The target was the bacterial enzyme 2-dehydro-3-deoxyglucarate aldolase.

Target sequence: MLQTNKLRARLEAGQRVYGLLNSIPAPLLVEMIGYAGYDFVILDLEHAGVNPQTLENMIRAAEGCGLTPLVRVPGVELKTILRVLDAGAQGIVVPCVQDGEQARQAVLASRYHPLGERGISGGRTTGFGTLGLQDYMALANREIMVVAMIEDRAGVENIDAIAAVPGLDMILEGAVDLSQSLGVPGQVQHPEVQSAIRRVAAACAAHALPFCAIPRADGQHEAWCEAGVRAFLLGDDRGLSFRAIKAHLGIYRPPEGVN

Starting nanobody, numbered sequentially along the chain: QVQLVESGGGLVQAGGSLRLSCAASGFTDGIRRGWWYRQAPGKEREWVAAINGRFGQSWYADSVKGRFTISRDNAKNTVYLQMNSLKPEDTAVYYCNVEARAAGAGGKEYWGQGTQVTVSA

A model of the two together, with the target as the first chain:
Amino acid sequence: MLQTNKLRARLEAGQRVYGLLNSIPAPLLVEMIGYAGYDFVILDLEHAGVNPQTLENMIRAAEGCGLTPLVRVPGVELKTILRVLDAGAQGIVVPCVQDGEQARQAVLASRYHPLGERGISGGRTTGFGTLGLQDYMALANREIMVVAMIEDRAGVENIDAIAAVPGLDMILEGAVDLSQSLGVPGQVQHPEVQSAIRRVAAACAAHALPFCAIPRADGQHEAWCEAGVRAFLLGDDRGLSFRAIKAHLGIYRPPEGVN
Amino acid sequence: QVQLVESGGGLVQAGGSLRLSCAASGFTDGIRRGWWYRQAPGKEREWVAAINGRFGQSWYADSVKGRFTISRDNAKNTVYLQMNSLKPEDTAVYYCNVEARAAGAGGKEYWGQGTQVTVSA
């Protein structure tokens, strides 16, 4: 049965929320992220090949520990969005949104009539009939989040049209791909990249739309908090896990050339 | 029918306060997003403050930050703008704009007709 979106509820209560991108398709790891105290996880279908059964089991793992499961879809493809939402995802994250039409399509694909065009089906989201279909559709239209990533020049230039789209819930920055779009690949701290991200955040404020930041340098989290940002994505499980495992070995293994 | 009724404008001396109200009726899900804009004579309309009803967050233009407060009352479907420490530069027609859903319709934006605020030196 579709659960209450705790991410939405925490934001509504004025709380800060913290999430992690999941790049390792393992339900066990999603459960660990939940017990670590994260508020949400973004299950990535854009850069990771994840079979549908594994995705569904990762969503179950998140549900079991009170972690809000969002899914990053490859694009605004109607049937892909339908399948992830029918699997029980409590929101979608659409990468590389470039204009208001793409944002509008994401909303339409995610909502039931009259708010959208999502195809109707029962299943685990309705508790196999435990929740009535009309009650489920109303719940889904209320609780499911639609998040757009801004990660290229076109998205930055069109941010006002994107943020104005009714039913859009949040903007997520994508500084790595944005740096490439601006001609400085990988230089996420480049002044032009940082200026573009601040412009996106300012437009979100003007459009009454929450902005999700990704702090990557000392002091950035605090600066965003002072600017009123309450949603944060703290990197990805693959990178964090690898660095932690490597650092742990480094405690014991001598540096090369030391006896 | 969807209706917006603005009130609370008027004449005030510099340093004074006013509270604007924007009462909305005919909506089923309350106000999703709310805004106040203003337009001074001979100038373009500018954003003043915003509130997200779904996520309980508010934002302000730099020119009013710390002096103005946007709020809403879901029970009354009303958006407020509390304006303190008013300056002559705040003289403008103030417009309410809301995103809300009427019965049987998708979300859309609705505008008020505006209310005059005049701040004398």

All structures here were modeled rather than measured, so every effect on binding should be read as a prediction.

The first mutant, Phe55→His/Ala105→Asn, was predicted to be very harmful relative to the starting nanobody, which remained the reference. Phe55, in CDR2, had rested against target Arg8, Leu11, Met145, Asp169 and Pro210, while Ala105 in CDR3 only grazed target Pro114 and Leu115. The mutant could not be placed reliably on the target. A smaller, more polar histidine may have suited the partly hydrophobic site of Phe55 poorly, although the two substitutions were not separated.

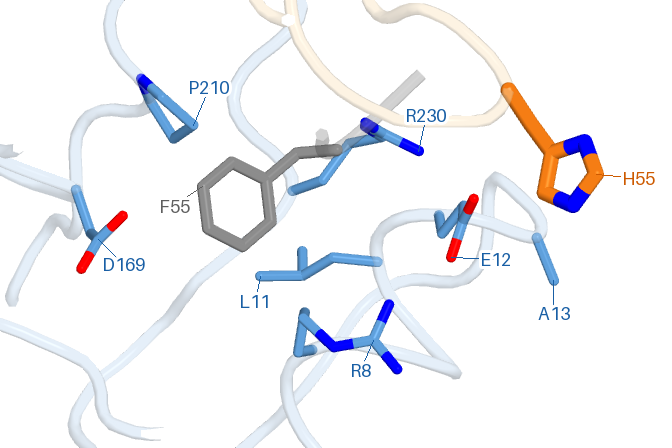
Phe55→His, laid onto the reference pose near target Arg8, Leu11, Asp169 and Pro210, with the old side chain in gray, the new one in orange and target residues in blue. Each close-up shows one of several predicted models, with close polar atoms joined by dashes; only those that persist from model to model count as bonds in the text.

Glu99→Tyr was also predicted to do great harm and was dropped. The CDR3 glutamate had lain against Pro166 in a target loop, and with tyrosine the model found no dependable binding mode. The bulky ring may not have fitted there, but that modest contact did not explain so large a loss.

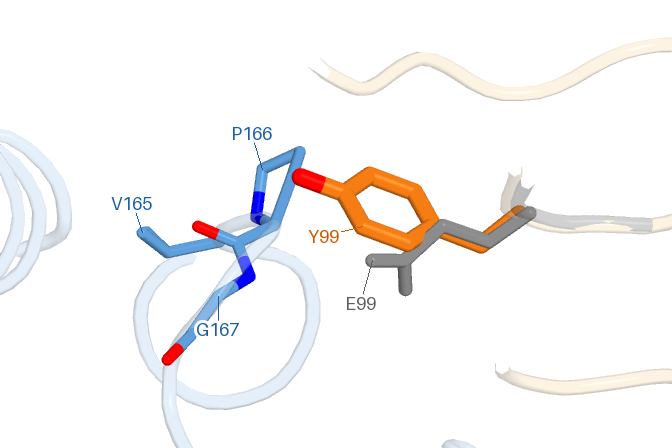
Glu99→Tyr, laid onto the reference pose beside target Val165, Pro166 and Gly167.

For Arg32→Leu/Asn52→Val, the prediction was again severely harmful, leaving the reference unchanged. Arg32 in CDR1 had only brushed target Gly167, whereas Asn52 in CDR2 had formed a hydrogen bond with the backbone of target Ala208. The mutant's placement was uncertain. A valine side chain cannot make that bond, which offered one possible cause, though the leucine could also have contributed.

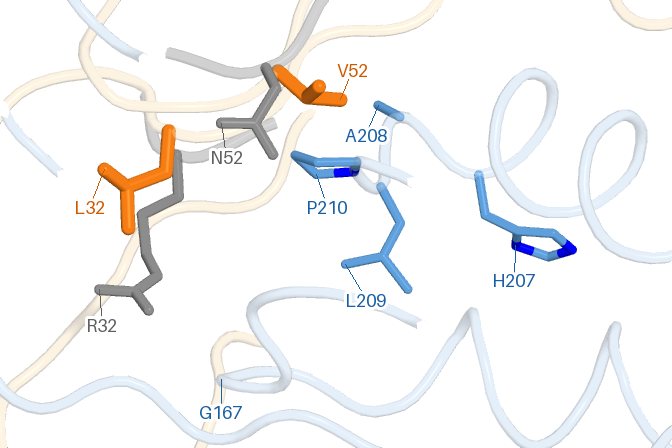
Arg32→Leu/Asn52→Val, laid onto the reference pose near target Gly167 and Ala208.

Ala50→Asp/Arg54→Gly/Arg101→Leu/Gly107→Asn was predicted to be highly harmful and was discarded. In CDR2, Ala50 had touched target Ala208, and Arg54 had made a salt bridge with target Asp169 and hydrogen bonds to the backbone of target Arg142 and Ile144. In CDR3, Arg101 had leaned on target Leu115, and Gly107 had skimmed target Pro166. No trustworthy complex emerged. Removing the Arg54 side chain and putting a charge against a target alanine were both plausible costs, but neither could be singled out.

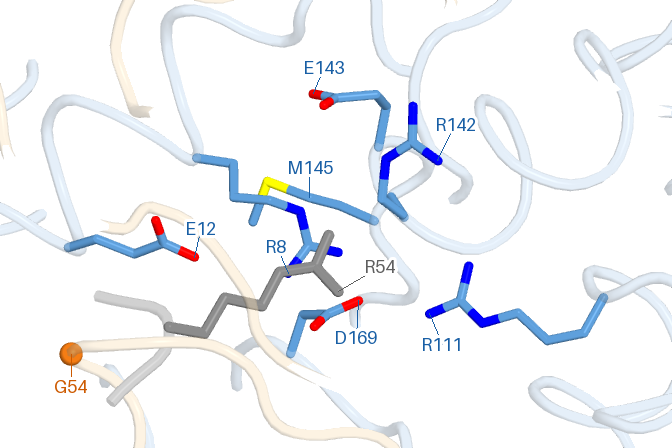
Arg54→Gly, with target Arg8, Arg111, Arg142 and Asp169.

Ala50→Val/Phe55→Leu proved very harmful in the prediction, so the starting design stayed in place. Both substitutions kept their positions hydrophobic, yet the mutant had no well-defined position on the target. Valine may have crowded target Ala208, or leucine may have failed to cover the surface around target Leu11, Met145 and Pro210 as the flat ring had. Hydrophobicity alone was apparently insufficient at one or both positions.

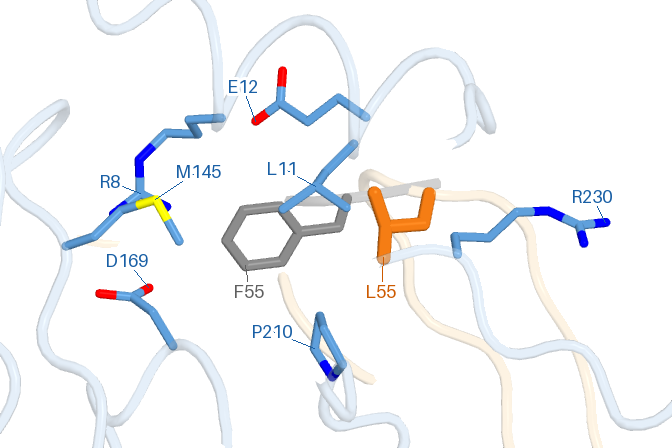
Phe55→Leu, with target Arg8, Leu11, Met145 and Pro210.

Arg54→Tyr was predicted to be helpful, and this mutant became the reference. Arginine had paired with target Asp169, but it had also sat near the positive charges of target Arg8 and Arg111. Tyrosine gave up the salt bridge, lay against target Arg8 and Arg142, and kept a hydrogen bond to the Arg142 backbone. A neutral ring may have relieved repulsion while preserving a polar anchor. Elsewhere, binder Gln57 traded its bond to the target Gly228 backbone for contact with target Pro210, and binder Arg101 left target Leu115.

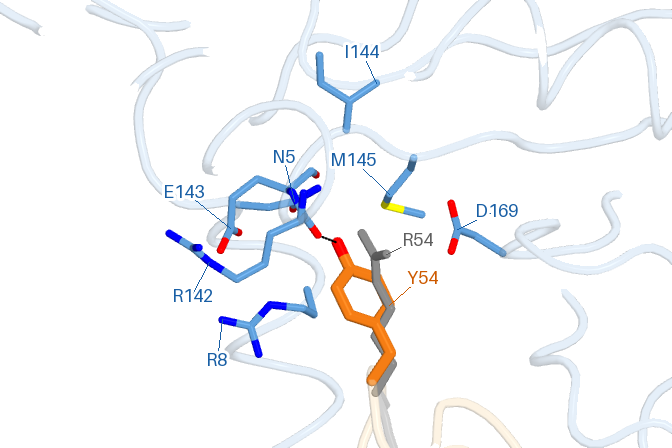
Arg54→Tyr, with target Arg8, Arg142, Ile144 and Asp169.

Gly53→Thr came out as harmless in the prediction, with no gain to justify keeping it. This CDR2 glycine had been at the fringe of target Glu12, and threonine made no consistent contact. Binder Arg33 and Glu99 gained hydrogen bonds to the backbone of target Leu168 and Gly167, respectively, and binder Arg72 gained a salt bridge with target Glu12. Meanwhile, binder Trp47 lost contact with target Ala205 and Ala206, as did binder Asn52 with target Ala208. These shifts may have canceled out.

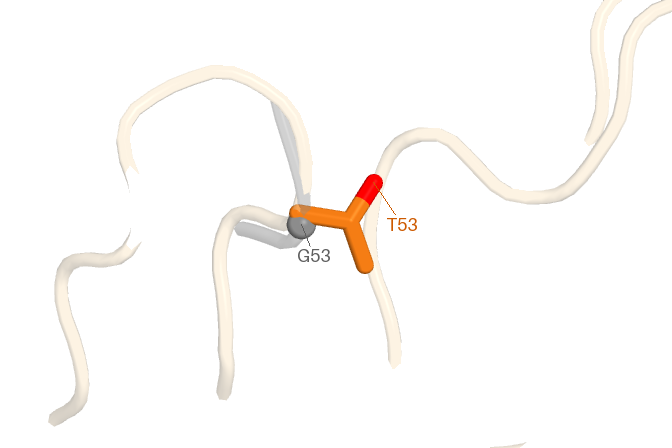
Gly53→Thr, with no target residue close enough to be drawn.

The prediction for Arg101→Ser/Ala105→Glu was helpful, and both substitutions joined Tyr54 in the new reference. In the previous reference, Arg101 had bonded to the backbone of target Asn141 and lain against target Arg142, while Ala105 had touched target Arg104 and Leu108. Serine now only grazed target Leu115, and glutamate just reached target Pro114 and Leu115. The gain may have come from CDR3 settling differently, since binder Gly106 formed a backbone-to-backbone hydrogen bond with target Pro114 and binder Glu99 bonded to the target Gly167 backbone. The binder's Tyr54 backbone also bonded to target Arg8, while Gln57 lost target Pro210. Neither substitution could be credited alone.

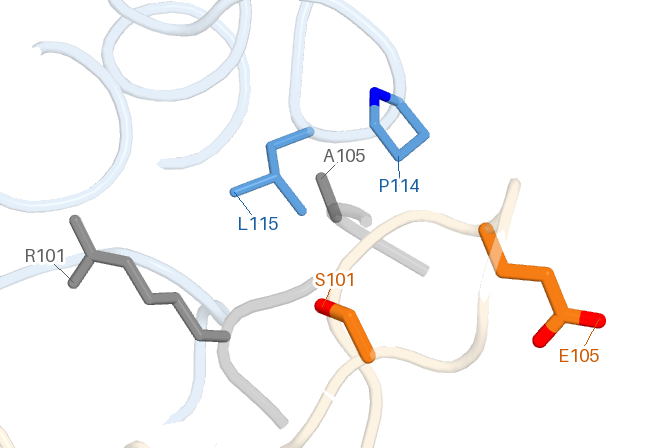
Arg101→Ser/Ala105→Glu, with the old binder laid onto the new pose beside target Pro114 and Leu115.

Tyr54→Arg/Gln57→Met was predicted to help and was carried forward as the reference. Tyrosine had contacted target Arg8, Arg142 and Glu143. The restored arginine regained the salt bridge with target Asp169 and bonded to the backbone of target Arg142, Glu143 and Ile144, although it again approached target Arg111. In the same CDR2 loop, Gln57 had touched only target Arg230, whereas the flexible, nonpolar methionine also covered target Pro210. Since tyrosine had earlier outperformed arginine, either methionine supplied the gain or the preference at position 54 depended on the rest of the binder.

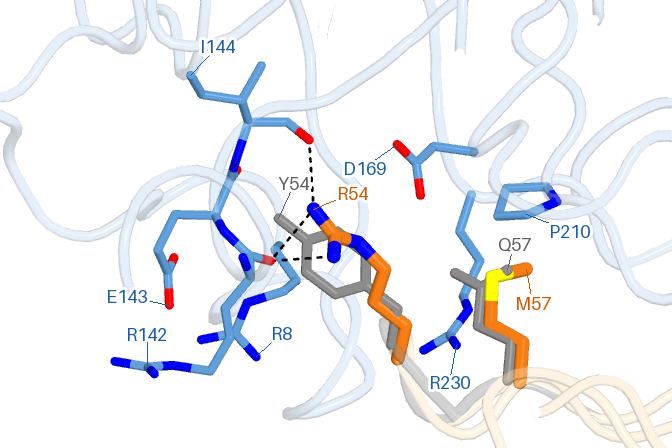
Tyr54→Arg/Gln57→Met, with target Arg142, Glu143, Ile144, Asp169, Pro210 and Arg230.

With Gly106→Pro, the predicted effect was harmless, and the reference was retained. Both residues made only glancing contact with target Pro114 and Leu115, and binder Arg33 lost a contact with target Leu209. This part of CDR3 appeared to tolerate a more rigid backbone without profiting from it.

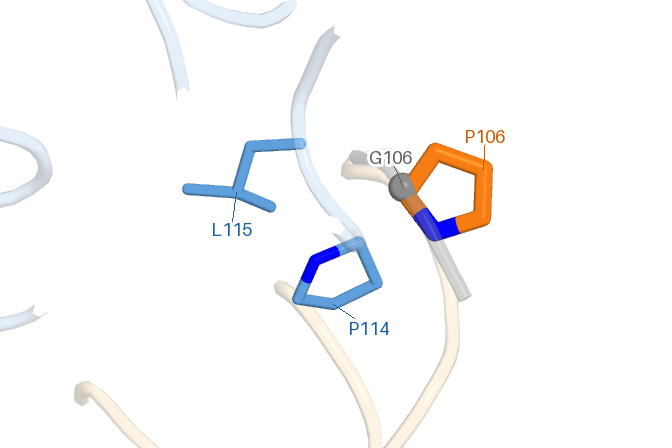
Gly106→Pro, beside target Pro114 and Leu115.

Phe55→Tyr was likewise predicted to be harmless and was not adopted. The ring kept its contacts with target Arg8, Leu11, Met145, Asp169 and Pro210, and the added hydroxyl bonded to Asp169. The residue's backbone hydrogen bond switched from target Glu12 to Arg230. Binder Arg54 moved away from target Arg111 and lost its bond to the target Glu143 backbone, and binder Arg33 lost target Leu209. The retained ring packing probably mattered more than the extra hydrogen bond.

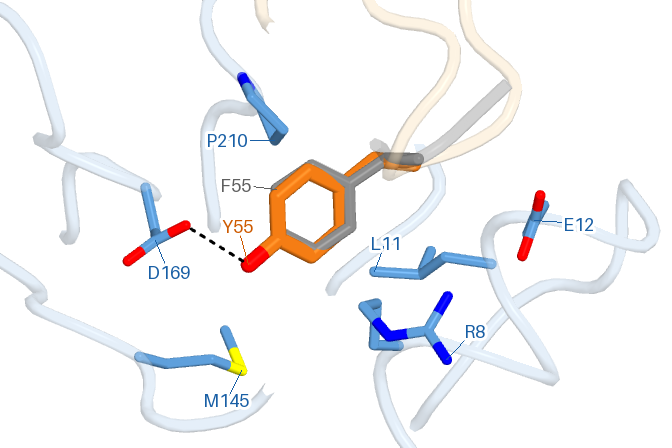
Phe55→Tyr, with target Arg8, Leu11, Met145, Asp169 and Pro210.

Arg54→Met/Phe55→Tyr was predicted to be harmful and was rejected. Tyr55 again kept the ring contacts and bonded to target Asp169, but Met54 only skimmed target Arg8, Glu12 and Arg142, making neither the salt bridge nor the backbone bonds of arginine. Binder Glu99 also lost its bond to target Gly167, and binder Arg33 its contact with target Leu209. Because Tyr55 alone had been harmless, methionine was the likely cause. Removing the positive charge was evidently not enough, and position 54 seemed to need the hydrogen bonding that arginine and tyrosine both offered.

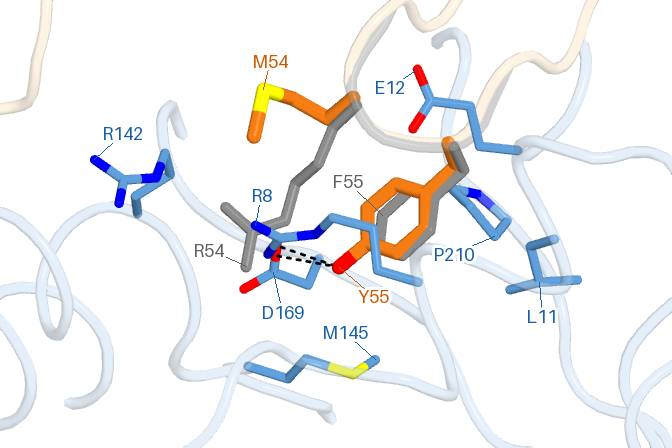
Arg54→Met/Phe55→Tyr, with target Arg8, Leu11, Arg142, Met145 and Asp169.

Ser101→His/Gly106→Pro/Gly107→Tyr/Glu109→Lys was helpful according to the prediction and became the reference. All four original CDR3 residues had made only marginal contact. His101 now rested on target Leu115, Tyr107 spread across target Leu115, Pro166 and Gly167, and Lys109 bonded to the backbone of target Ala164. Pro106 stayed at the edge of target Pro114 and Leu115. Binder Arg32 also came to lie against target Gly167 and bond to its backbone. The new rings plausibly covered nonpolar loop surface that serine and glycine had left open. Proline alone had brought no gain, but the individual contributions remained unresolved.

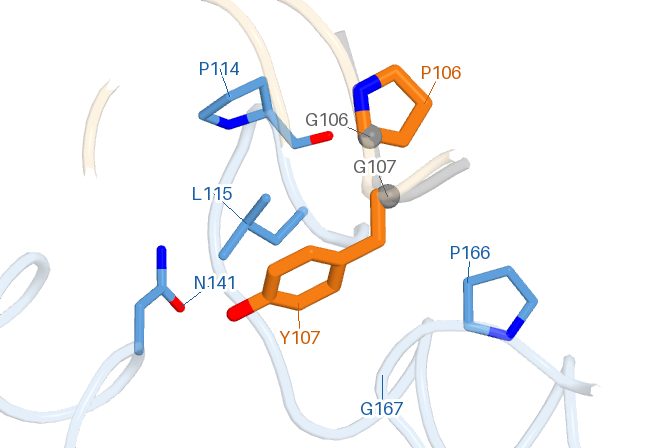
Gly106→Pro/Gly107→Tyr, with target Pro114, Leu115, Pro166 and Gly167.

Gly56→Asn/Lys109→Leu was predicted to be harmless, and the reference stood. In CDR2, Gly56 had only brushed target Glu12 and Arg230, whereas asparagine lay against Glu12 and bonded to its backbone. Leucine gave up the lysine's bond to target Ala164, and binder Phe55 lost its backbone bond to target Glu12. Binder Arg32 gained a bond to the target Leu168 backbone, and binder Asn52 gained packing on target Ala208. The exchange appeared roughly even.

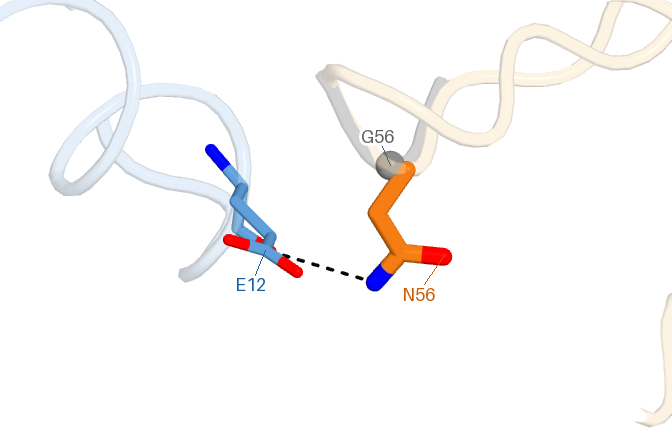
Gly56→Asn, beside target Glu12.

Arg33→Asp was predicted to be very harmful and was not kept. This CDR1 arginine had formed hydrogen bonds with the backbone of target Ala163, Val165 and His207, while aspartate retained only the contact with target Ala208. A long, positive side chain can donate to several backbone carbonyls at once, which a short, negative one cannot. Losing that network most likely explained the result.

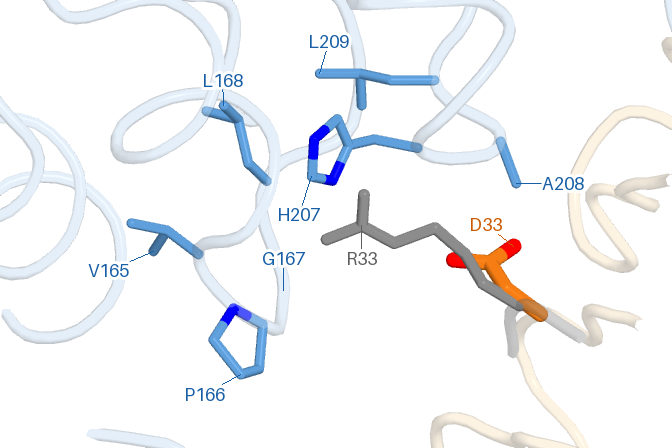
Arg33→Asp, with target Val165, His207 and Ala208.

The best design overall carried Gln57→Met/Arg101→His/Ala105→Glu/Gly106→Pro/Gly107→Tyr/Glu109→Lys, with position 54 back at arginine. It was predicted to bind far better than the starting nanobody, through a confidently modeled interface.

Final sequence: QVQLVESGGGLVQAGGSLRLSCAASGFTDGIRRGWWYRQAPGKEREWVAAINGRFGMSWYADSVKGRFTISRDNAKNTVYLQMNSLKPEDTAVYYCNVEAHAAGEPYKKYWGQGTQVTVSA

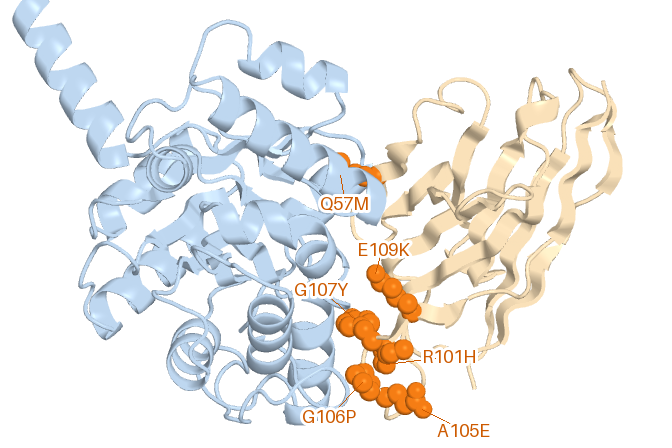
The final complex, with the target in pale blue, the binder in pale orange and side chains that differ from the start as orange spheres.

Overall, the predictions favored long hydrogen-bond donors directed at the target's backbone, flanked by aromatic packing. Binder Arg33 served target Ala163, Val165 and His207, and binder position 54 took arginine or tyrosine beside the target's Arg142–Ile144 stretch. Binder position 55 favored phenylalanine or tyrosine over target Leu11, Met145 and Pro210. Binder Trp35, Trp47 and Trp59 covered the target's Ala205–Pro210 segment, though they were never varied. The best combinations also placed methionine at binder position 57 against target Pro210, and rings at binder positions 101 and 107 on the target's Leu115 and Pro166 loops.

The predictions argued most clearly against aspartate at binder position 33, tyrosine at 99 and methionine at 54. Replacing binder Arg32, Ala50 or Asn52, or putting histidine or leucine at 55, looked risky, but these were tried only alongside other substitutions. Threonine at binder position 53 and proline at 106 were tolerated, with no predicted benefit on their own.